The target is the galactitol-specific IIA component of the PTS system from Anaerolineae.

Target sequence: MSLSIFTDDMIFIHPQIQQNNQKSVIQYLCSKMIEKGIVTEAYFDEVIAREKIHPTGLPTLPIASAVPHADPIGVNRTAIALAVLEQPVTFFAMDNPLKELNVSIVFLMSFIKGDQIAVLRWVSNVLGDQNTVRKIAQSTSAQSAFQAIEPFLHNK

Starting minibinder sequence: MTLREIFKYLLEDVETAEEFKESIKEKVEKKIKDKELRKLAKAFAYGMLDMFGEDADENVKEFRKENQ

Backbone model:
């Protein structure tokens, strides 16, 4: 049995989030990780703080994405949670903190020390493939989003 | 040209975080002609530099090895 860092029960399609803003999306995904013992509330604070200084928006096509994360304070294991948002939320670009992106795909990432490169490689392969981003954006179920991403879990 | 291929190109002969930063400027910003791919590659590459943190030179070398 292989321990998977990404499973379909951590994929949330059009989740009901109290406020349509960056903090609320990150809080929603962090709460899902907390429920599973993946991270603590301290991790949420670290991610929010980091996003203000080092924003994680990416101008992926056909819709922009974000990859919030922080150093592993309050992290028990490496994992990824995905939200596909019904209404876009403003994030700022990784390379330009003044550039706004309307993000509908949010990957919250946690990683223990040593896993950063593997997670980064995986994320870059998924988000660098426009057809995959399109399939994720159009998904109406966690299963269909997972199926679009699954080929990348085998390090292709 | 894919994002993965751009990262292989970006990391050629790069040993340090400073060399990686210079490579972003010289290869991605100046030589990738597809505007949308250039924007994505630039954003992602600078984001990776931020993720590498205090061990940036070691993480650059590891990332280069992983993209061989």
């Amino acid at each position: 049995m292989s321990l998977s860092i990404f499973t379909d029960d951590m994929i949330f399609i059009h989740p009901q989030i109290q406020q349509n803003n960056q903090k609320s999306v990150i809080q929603y995904l962090c709460s899902k990780m907390i429920e599973k013992g993946i991270v603590t509330e301290a991790y949420f604070d670290e991610v929010i703080a980091r996003e203000k200084i080092h924003p994680t928006g990416l101008p992926t096509l056909p819709i922009a994405s974000a990859v919030p994360h922080a150093d592993p304070i309050g992290v028990n294991r490496t994992a990824i949670a995905l939200a596909v948002l019904e209404q876009p939320v403003t994030f700022f670009a990784m390379d330009n903190p003044l550039k706004e992106l309307n993000v509908s795909i949010v990957f919250l990432m946690s990683f223990i020390k040593g896993d950063q490169i593997a997670v980064l490689r995986w994320v870059s392969n998924v988000l660098g493939d426009q057809n995959t981003v399109r399939k994720i954006a159009q998904s109406t179920s966690a299963q269909s989003a997972f199926q679009a991403i699954e080929p990348f879990l085998h390090n292709k | 040209m894919t994002l993965r291929e751009i990262f292989k190109y970006l990391l050629e002969d790069v040993e340090t975080a400073e060399e990686f930063k210079e490579s972003i400027k010289e290869k991605v910003e100046k030589k990738i002609k597809d505007k949308e791919l250039r924007k994505l590659a630039k954003a992602f590459a600078y984001g990776m530099l931020d993720m590498f943190g205090e061990d940036a030179d070691e993480n650059v070398k590891e990332f280069r090895k992983e993209n061989q």

Every structure and binding outcome here is a prediction drawn from a modelled interface, not a measurement.

In step 1, the variant with p.Arg4Tyr, p.Glu36Arg and p.Ala43Leu is predicted to leave the binder far less able to bind the target. In the starting design, Arg4 on binder helix 1 hydrogen-bonds to the backbone of target Lys156. On binder helix 3, Glu36 lies against target Leu61, and Ala43 against target Pro59 and Asp95. The variant has no reliable placement. Leucine may crowd a space suited to a methyl group, but the swaps cannot be separated. The start remains the running best.

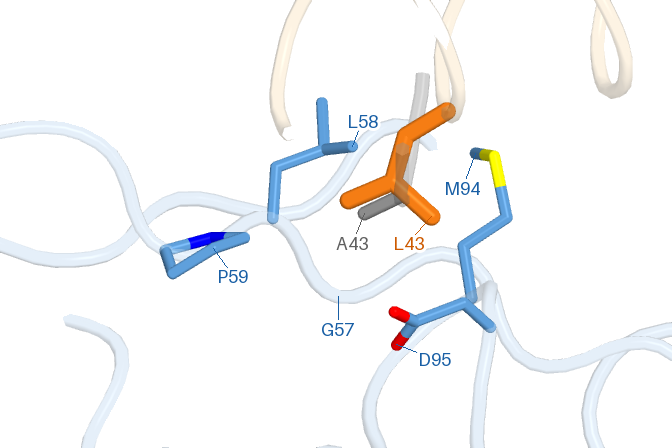
Binder p.Ala43Leu near target Pro59 and Asp95, with the old side chain gray, the new one orange and target residues blue. Each close-up shows one of several predicted models, with close polar atoms joined by dashes; only those that persist from model to model count as bonds in the text.

In step 2, predicted binding under p.Ala43Lys and p.Phe52Leu is greatly impaired. Binder Phe52, on helix 3, originally contacts target Ile117, and the variant cannot be positioned with confidence. Lysine at binder position 43 could in principle pair with target Asp95, but its length may be too much for the site.

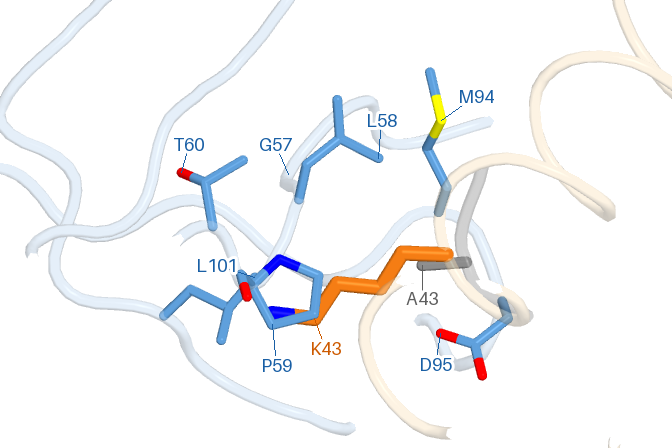
Binder p.Ala43Lys, overlaid on the earlier design's pose, near target Pro59, Met94 and Asp95.

In step 3, p.Leu40Ile, p.Ala43Ile and p.Phe52Lys are expected to make the binder bind far worse. Binder Leu40, on helix 3, normally covers the target loop at Leu58, Pro59 and Thr60. No dependable complex emerges. The isoleucines, which branch close to the backbone, may fit this loop poorly, while lysine would bring charge toward hydrophobic target Ile117.

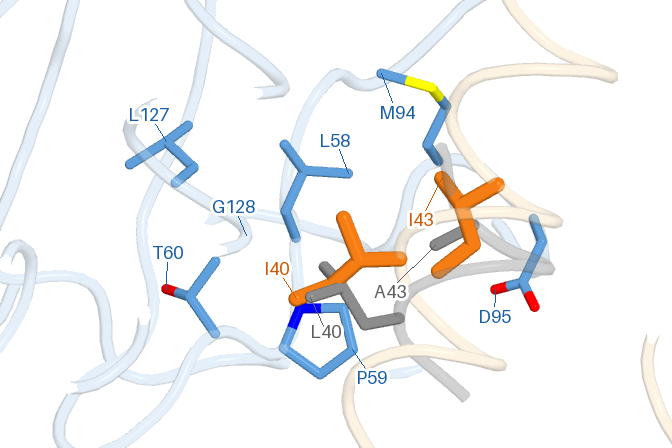
Binder p.Ala43Ile and p.Leu40Ile near target Leu58, Pro59, Thr60 and Asp95.

In step 4, the p.Leu3Ala and p.Phe44Tyr variant is predicted to be much less able to bind. In the running best, binder Leu3 on helix 1 meets target Ser124 and Gly128, and binder Phe44 on helix 3 sits among target Leu58, Leu120, Val123 and Ser124. The new arrangement is uncertain, but alanine offers less surface, and tyrosine's hydroxyl may be costly in a largely nonpolar site.

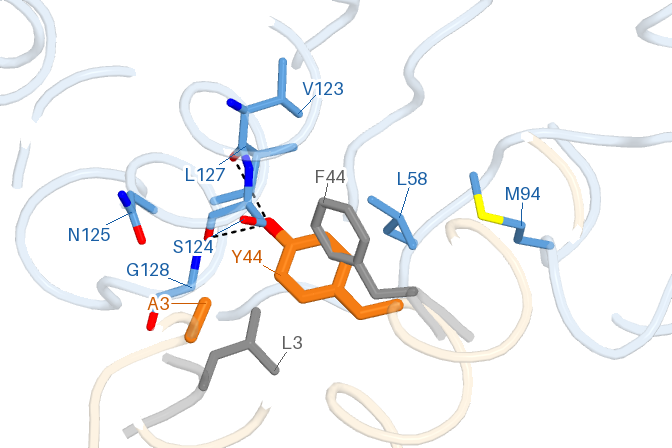
Binder p.Phe44Tyr and p.Leu3Ala near target Leu58, Val123, Ser124 and Gly128.

In step 5, modelled binding under p.Asp50Glu, p.Met51Arg and p.Phe52His is severely impaired. Before these helix 3 swaps, binder Asp50 hydrogen-bonds to target His54, and binder Met51 rests against target His69, Phe111 and Leu120. The variant yields no trustworthy contacts. Replacing two neighboring hydrophobic side chains with charged or polar ones is a plausible cause.

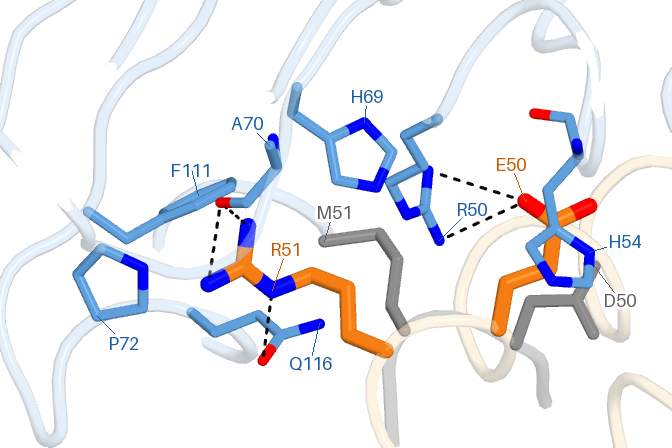
Binder p.Met51Arg and p.Asp50Glu near target Arg50, His54, His69 and Phe111.

In step 6, p.Leu40Gln and p.Phe44Leu are computed to make the binder bind far worse. Both original side chains contact target Leu58, and without them no clear binding arrangement is found. One position becomes polar and the other smaller, which may undermine their shared hydrophobic patch.

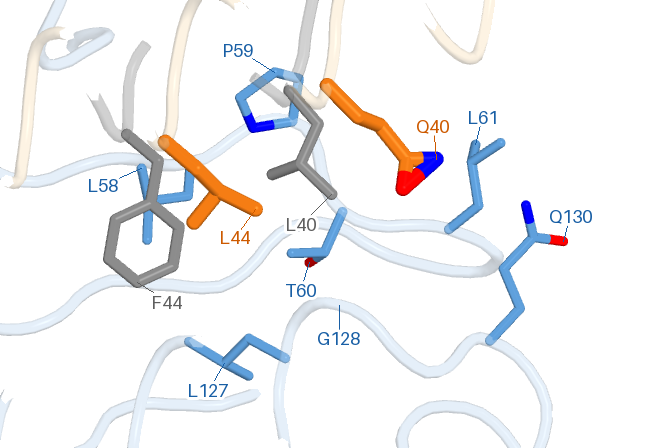
Binder p.Phe44Leu and p.Leu40Gln near target Leu58, Pro59, Thr60 and Leu127.

In step 7, the p.Phe7Leu, p.Phe63Leu and p.Glu66Asp variant is predicted to be about as able to bind as the running best. Leu7 on binder helix 1 only grazes target Ser124, where phenylalanine made full contact. On binder helix 4, Leu63 still meets target Ile117, and Asp66 keeps the salt bridge to target Arg121. Binder Asp50 also gains a backbone hydrogen bond with target Arg50. These conservative swaps appear to preserve the relevant chemistry, but they are not carried forward.

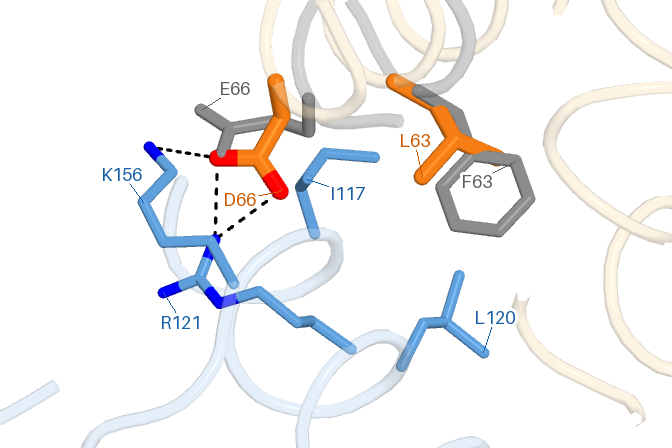
Binder p.Glu66Asp and p.Phe63Leu near target Ile117, Leu120 and Arg121.

In step 8, predicted binding under p.Arg4Glu and p.Lys39Ile is greatly impaired. Binder Glu4 removes a positive charge near target Arg121, but gives up the bond to target Lys156 and only brushes target Asn125. Binder Ile39, on helix 3, makes fuller contact with target Pro59. Elsewhere, binder Lys42 loses its salt bridge to target Asp95, while binder Asp50 gains one to target Arg50. This mixed exchange does not readily explain so large a decline.

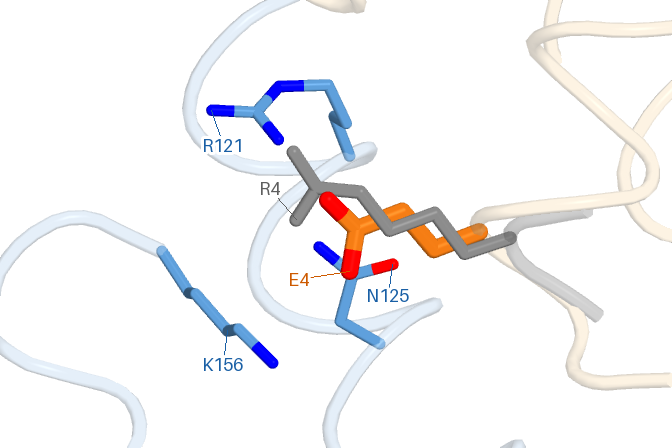
Binder p.Arg4Glu near target Arg121, Asn125 and Lys156.

In step 9, p.Lys42Ala, p.Ala43Gly and p.Phe63Tyr are expected to make the binder bind much worse. Its placement is too uncertain to read. Alanine cannot supply the salt bridge to target Asp95, glycine may loosen binder helix 3, and tyrosine adds polarity to a ring that lay against target Ile117. Any of these could contribute.

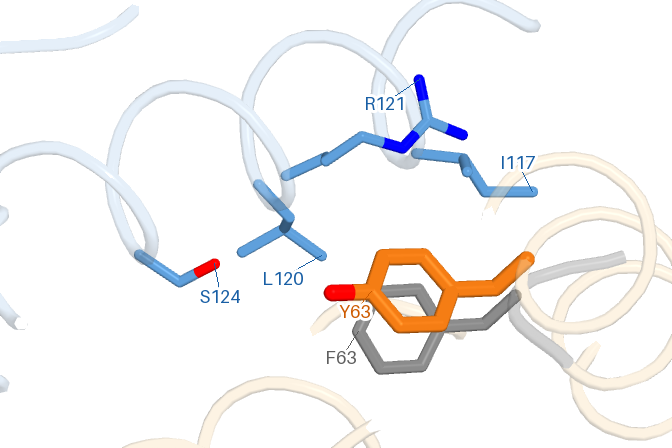
Binder p.Phe63Tyr near target Ile117, Leu120 and Arg121.

In step 10, the p.Asn59Lys and p.Glu62Ala variant is predicted to be better able to bind. On binder helix 4, Asn59 scarcely reached target Ile117, whereas Lys59 lies along target Gln116 and Ile117 and hydrogen-bonds to Gln116. Binder Ala62 keeps the Ile117 contact, and binder Met51 gains a backbone hydrogen bond with Gln116. Lysine's longer reach may account for the gain, although neither swap is tested alone. This variant becomes the running best.

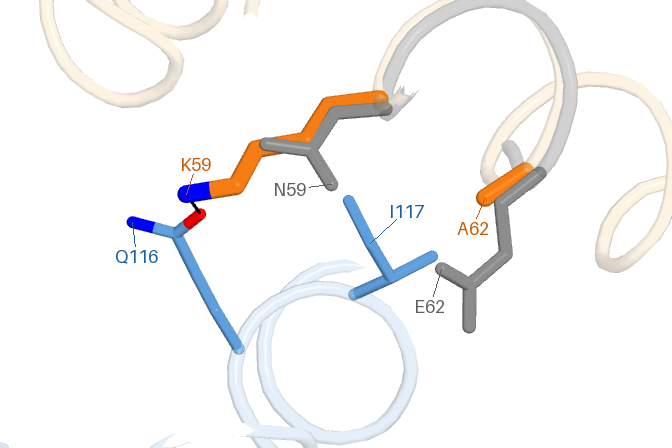
Binder p.Asn59Lys and p.Glu62Ala near target Gln116 and Ile117.

In step 11, modelled binding under p.Ala45Ser, p.Ala62Glu and p.Glu66Ala is improved. Binder position 45, on helix 3, has no persistent target contact before or after, and the restored Glu62 still meets target Ile117. Binder Ala66 retains a backbone hydrogen bond with target Arg121 but loses the salt bridge and its Ile117 contact, and binder Phe63 leaves target Leu120. The contacts do not explain the gain, though alanine's preference for helices may play a part. The variant becomes the running best, carrying Ser45, Lys59 and Ala66.

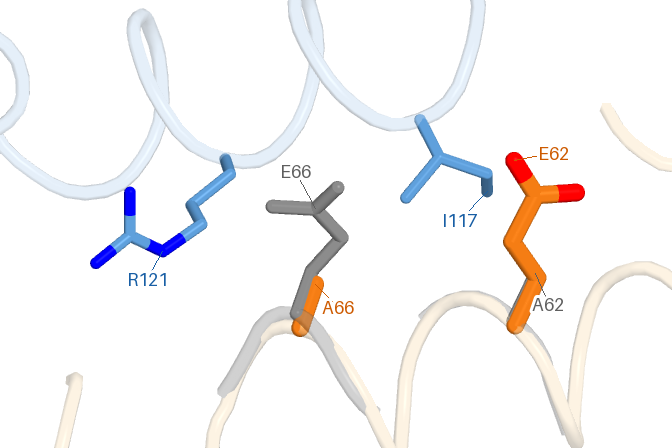
Binder p.Glu66Ala and p.Ala62Glu near target Ile117 and Arg121.

In step 12, p.Leu40Gln and p.Met51Tyr are computed to make the binder bind far worse. Binder Gln40 keeps target Pro59 and Thr60 but loses Leu58. Binder Tyr51 lies against target Gln116, but loses both the backbone hydrogen bond there and the contact with target Phe111. Polar glutamine and a rigid ring may follow these nonpolar surfaces less well than leucine and flexible methionine.

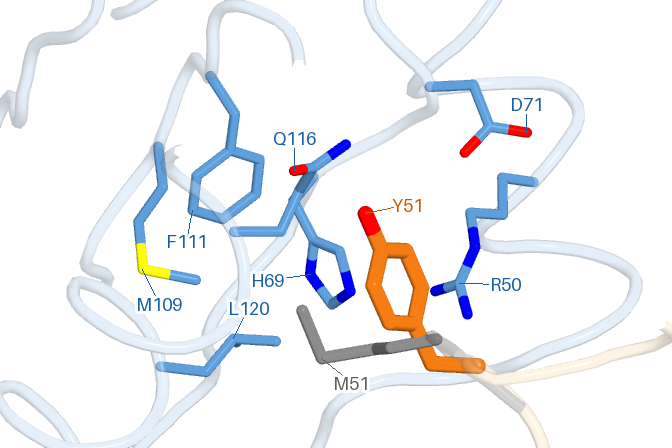
Binder p.Met51Tyr near target His69, Phe111, Gln116 and Leu120.

In step 13, the p.Leu40Val and p.Glu62Asp variant is predicted to be far less able to bind. Binder Asp62 maintains contact with target Ile117, but binder Val40 no longer reaches target Leu58. This suggests that position 40 needs length as well as hydrophobicity, although a cost from aspartate in a helix cannot be excluded.

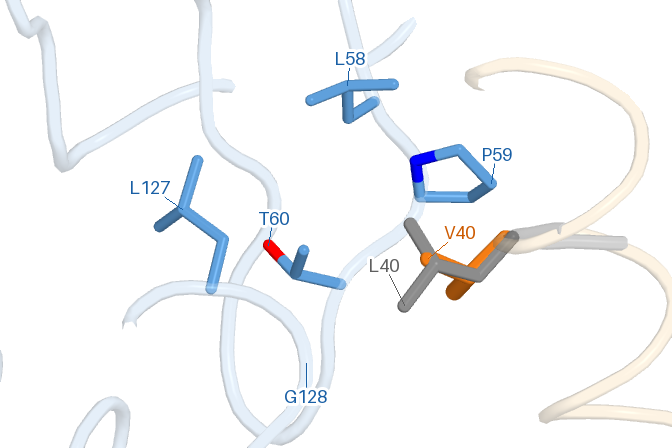
Binder p.Leu40Val near target Leu58, Pro59 and Thr60.

In step 14, predicted binding under p.Phe44Ile, p.Tyr46Phe and p.Asp50Ser is severely impaired. Binder Ile44 loses target Val123, while binder Phe46 stays against target Asp95 and binder Ser50 hydrogen-bonds to target Arg50 as well as His54. The salt bridge from binder Lys42 disappears, as does the contact of binder Phe52 with target Leu120. A smaller residue at position 44 may underfill its site and loosen the surrounding interface.

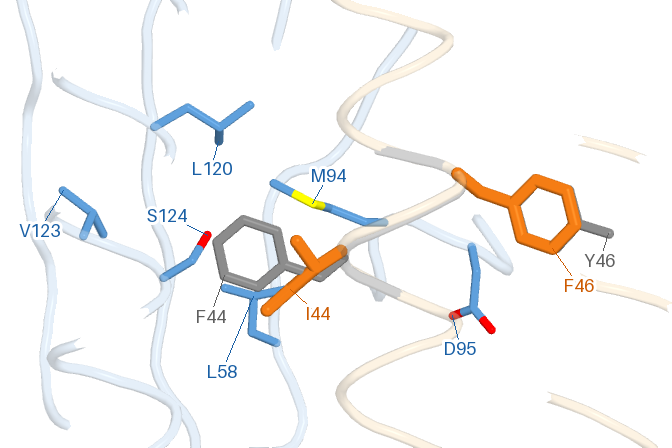
Binder p.Phe44Ile and p.Tyr46Phe near target Leu58, Asp95, Val123 and Ser124.

In step 15, p.Leu40Pro and p.Ala66Ile are expected to make the binder bind far worse. The binder shifts on the target, with its Pro40 trading target Leu58, Pro59 and Thr60 for Leu61. Binder Ile66 touches target Arg121 without the backbone hydrogen bond. Proline probably distorts helix 3, whose Glu36 and Lys42 also lose contacts, and new hydrogen bonds from binder Leu3 apparently do not compensate.

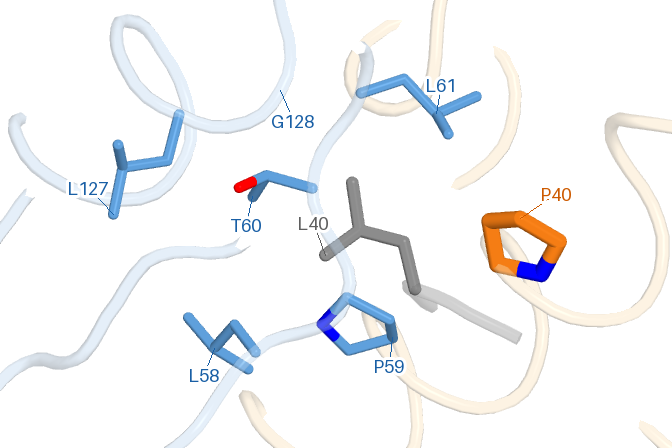
Binder p.Leu40Pro near target Leu58, Pro59, Thr60 and Leu61.

In step 16, the p.Leu40Tyr and p.Asp50Glu variant is predicted to be less able to bind. Binder Glu50 preserves the bond to target His54. Binder Tyr40 keeps target Leu58, loses Pro59 and extends to Leu127 and Gly128, hydrogen-bonding to the backbone of target Ser124. Binder Leu3 meanwhile loses Gly128, so the larger ring may gain ground at its expense.

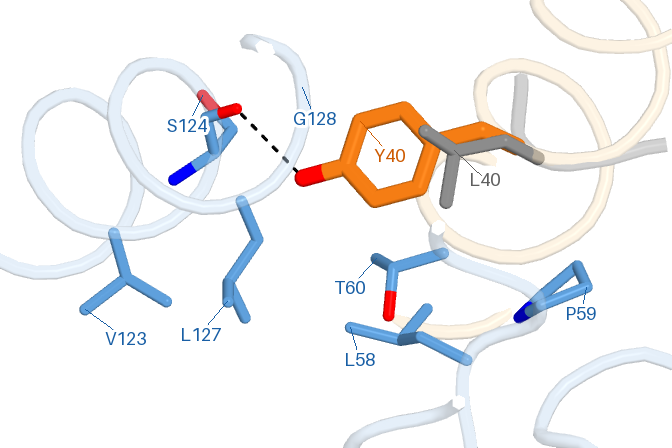
Binder p.Leu40Tyr near target Leu58, Ser124, Leu127 and Gly128.

In step 17, modelled binding under p.Asp50Ser and p.Ala66Gly is impaired. Binder Ser50 still hydrogen-bonds to target His54 but no longer rests against it, and binder Gly66 retains the backbone bond with target Arg121. Less contact at His54 or a more flexible helix 4 could explain the decline.

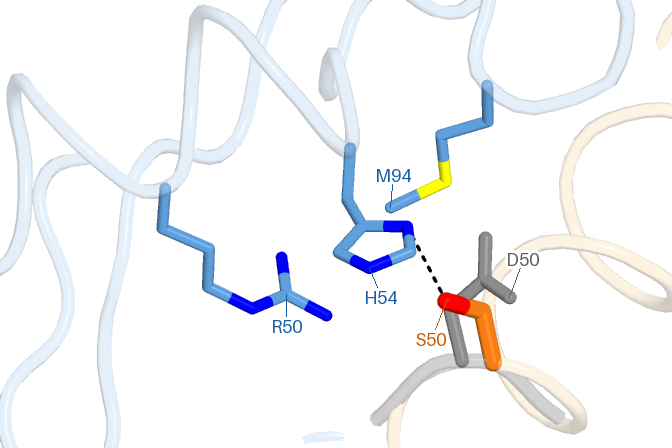
Binder p.Asp50Ser near target Arg50, His54 and Met94.

In step 18, p.Lys59Asn and p.Ala66Glu are computed to make the binder bind worse. Both restored residues contact target Ile117, but the backbone hydrogen bonds from binder positions 51 and 66 to target Gln116 and Arg121, respectively, are lost. Only Ser45 now differs from the start, so Lys59, Ala66 or both appear to contribute to the running best's advantage.

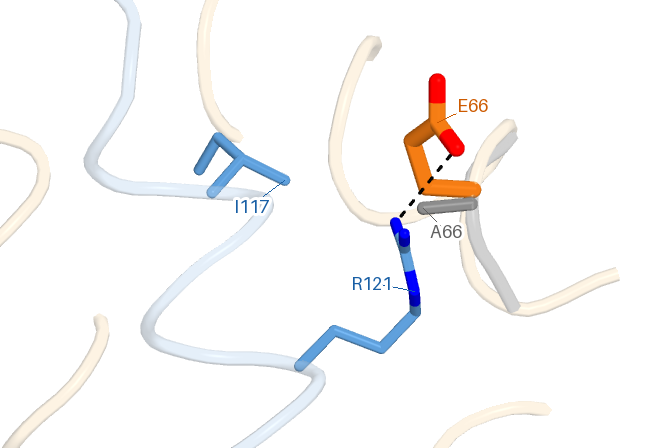
Binder p.Ala66Glu near target Ile117 and Arg121.

In step 19, the p.Ala43Glu, p.Phe44Tyr and p.Ala66Val variant is predicted to be far less able to bind. Binder Glu43 places a negative charge beside target Asp95, and binder Lys42 loses its salt bridge there. Binder Tyr44 hydrogen-bonds to the backbone of target Leu120 but loses Val123, while binder Val66 adds contact with target Ile117 and Arg121. Repulsion and crowding around position 43 may outweigh the additions.

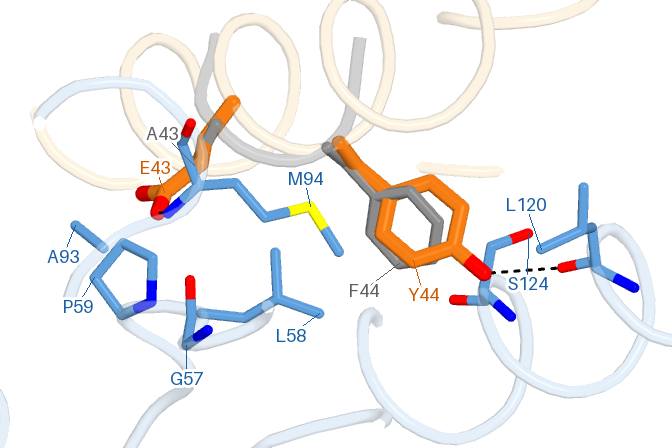
Binder p.Ala43Glu and p.Phe44Tyr near target Leu58, Pro59, Leu120 and Ser124.

The best design overall comes from step 11. It differs from the start by p.Ala45Ser, p.Asn59Lys and p.Glu66Ala, has a confidently modelled interface, and is predicted to bind far better.

Final sequence: MTLREIFKYLLEDVETAEEFKESIKEKVEKKIKDKELRKLAKAFSYGMLDMFGEDADEKVKEFRKANQ

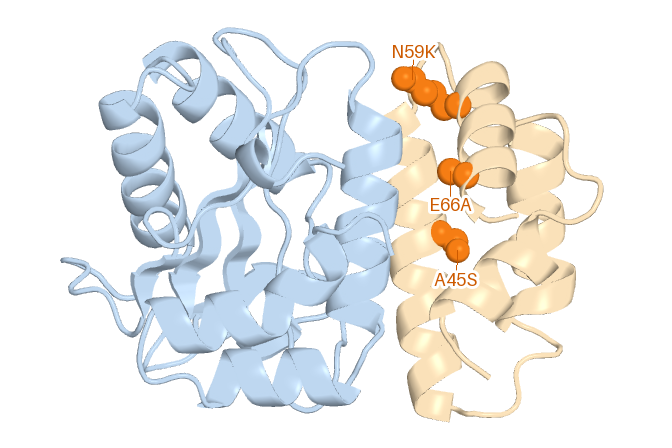
The final complex, with the target pale blue, the binder pale orange and side chains that differ from the start as orange spheres.

The predictions favor a binder whose helix 3 presents a closely fitted hydrophobic face, although every step combines swaps and single-position preferences remain inferences. That face has leucine at position 40 to span target Leu58 to Thr60, and small alanine at 43 against target Pro59 and Asp95. Phenylalanine at 44 bridges target Leu58 and Val123, flexible methionine at 51 reaches target Phe111, and phenylalanine at 52 covers target Ile117 and Leu120. Alongside it, binder Lys42 pairs with target Asp95, and binder Asp50 hydrogen-bonds to target His54. On helix 4, facing target Ile117 and Arg121, the favored combination is lysine at 59 with alanine at 66, where a salt bridge appears dispensable.

The predictions disfavor designs with bulky or charged residues at binder position 43, shorter, polar or aromatic residues at 40, replacements for Phe44, Met51 or Phe52, and proline or glycine in the contacting helices. Added hydrogen bonds do not appear to make up for a poorer hydrophobic fit along helix 3.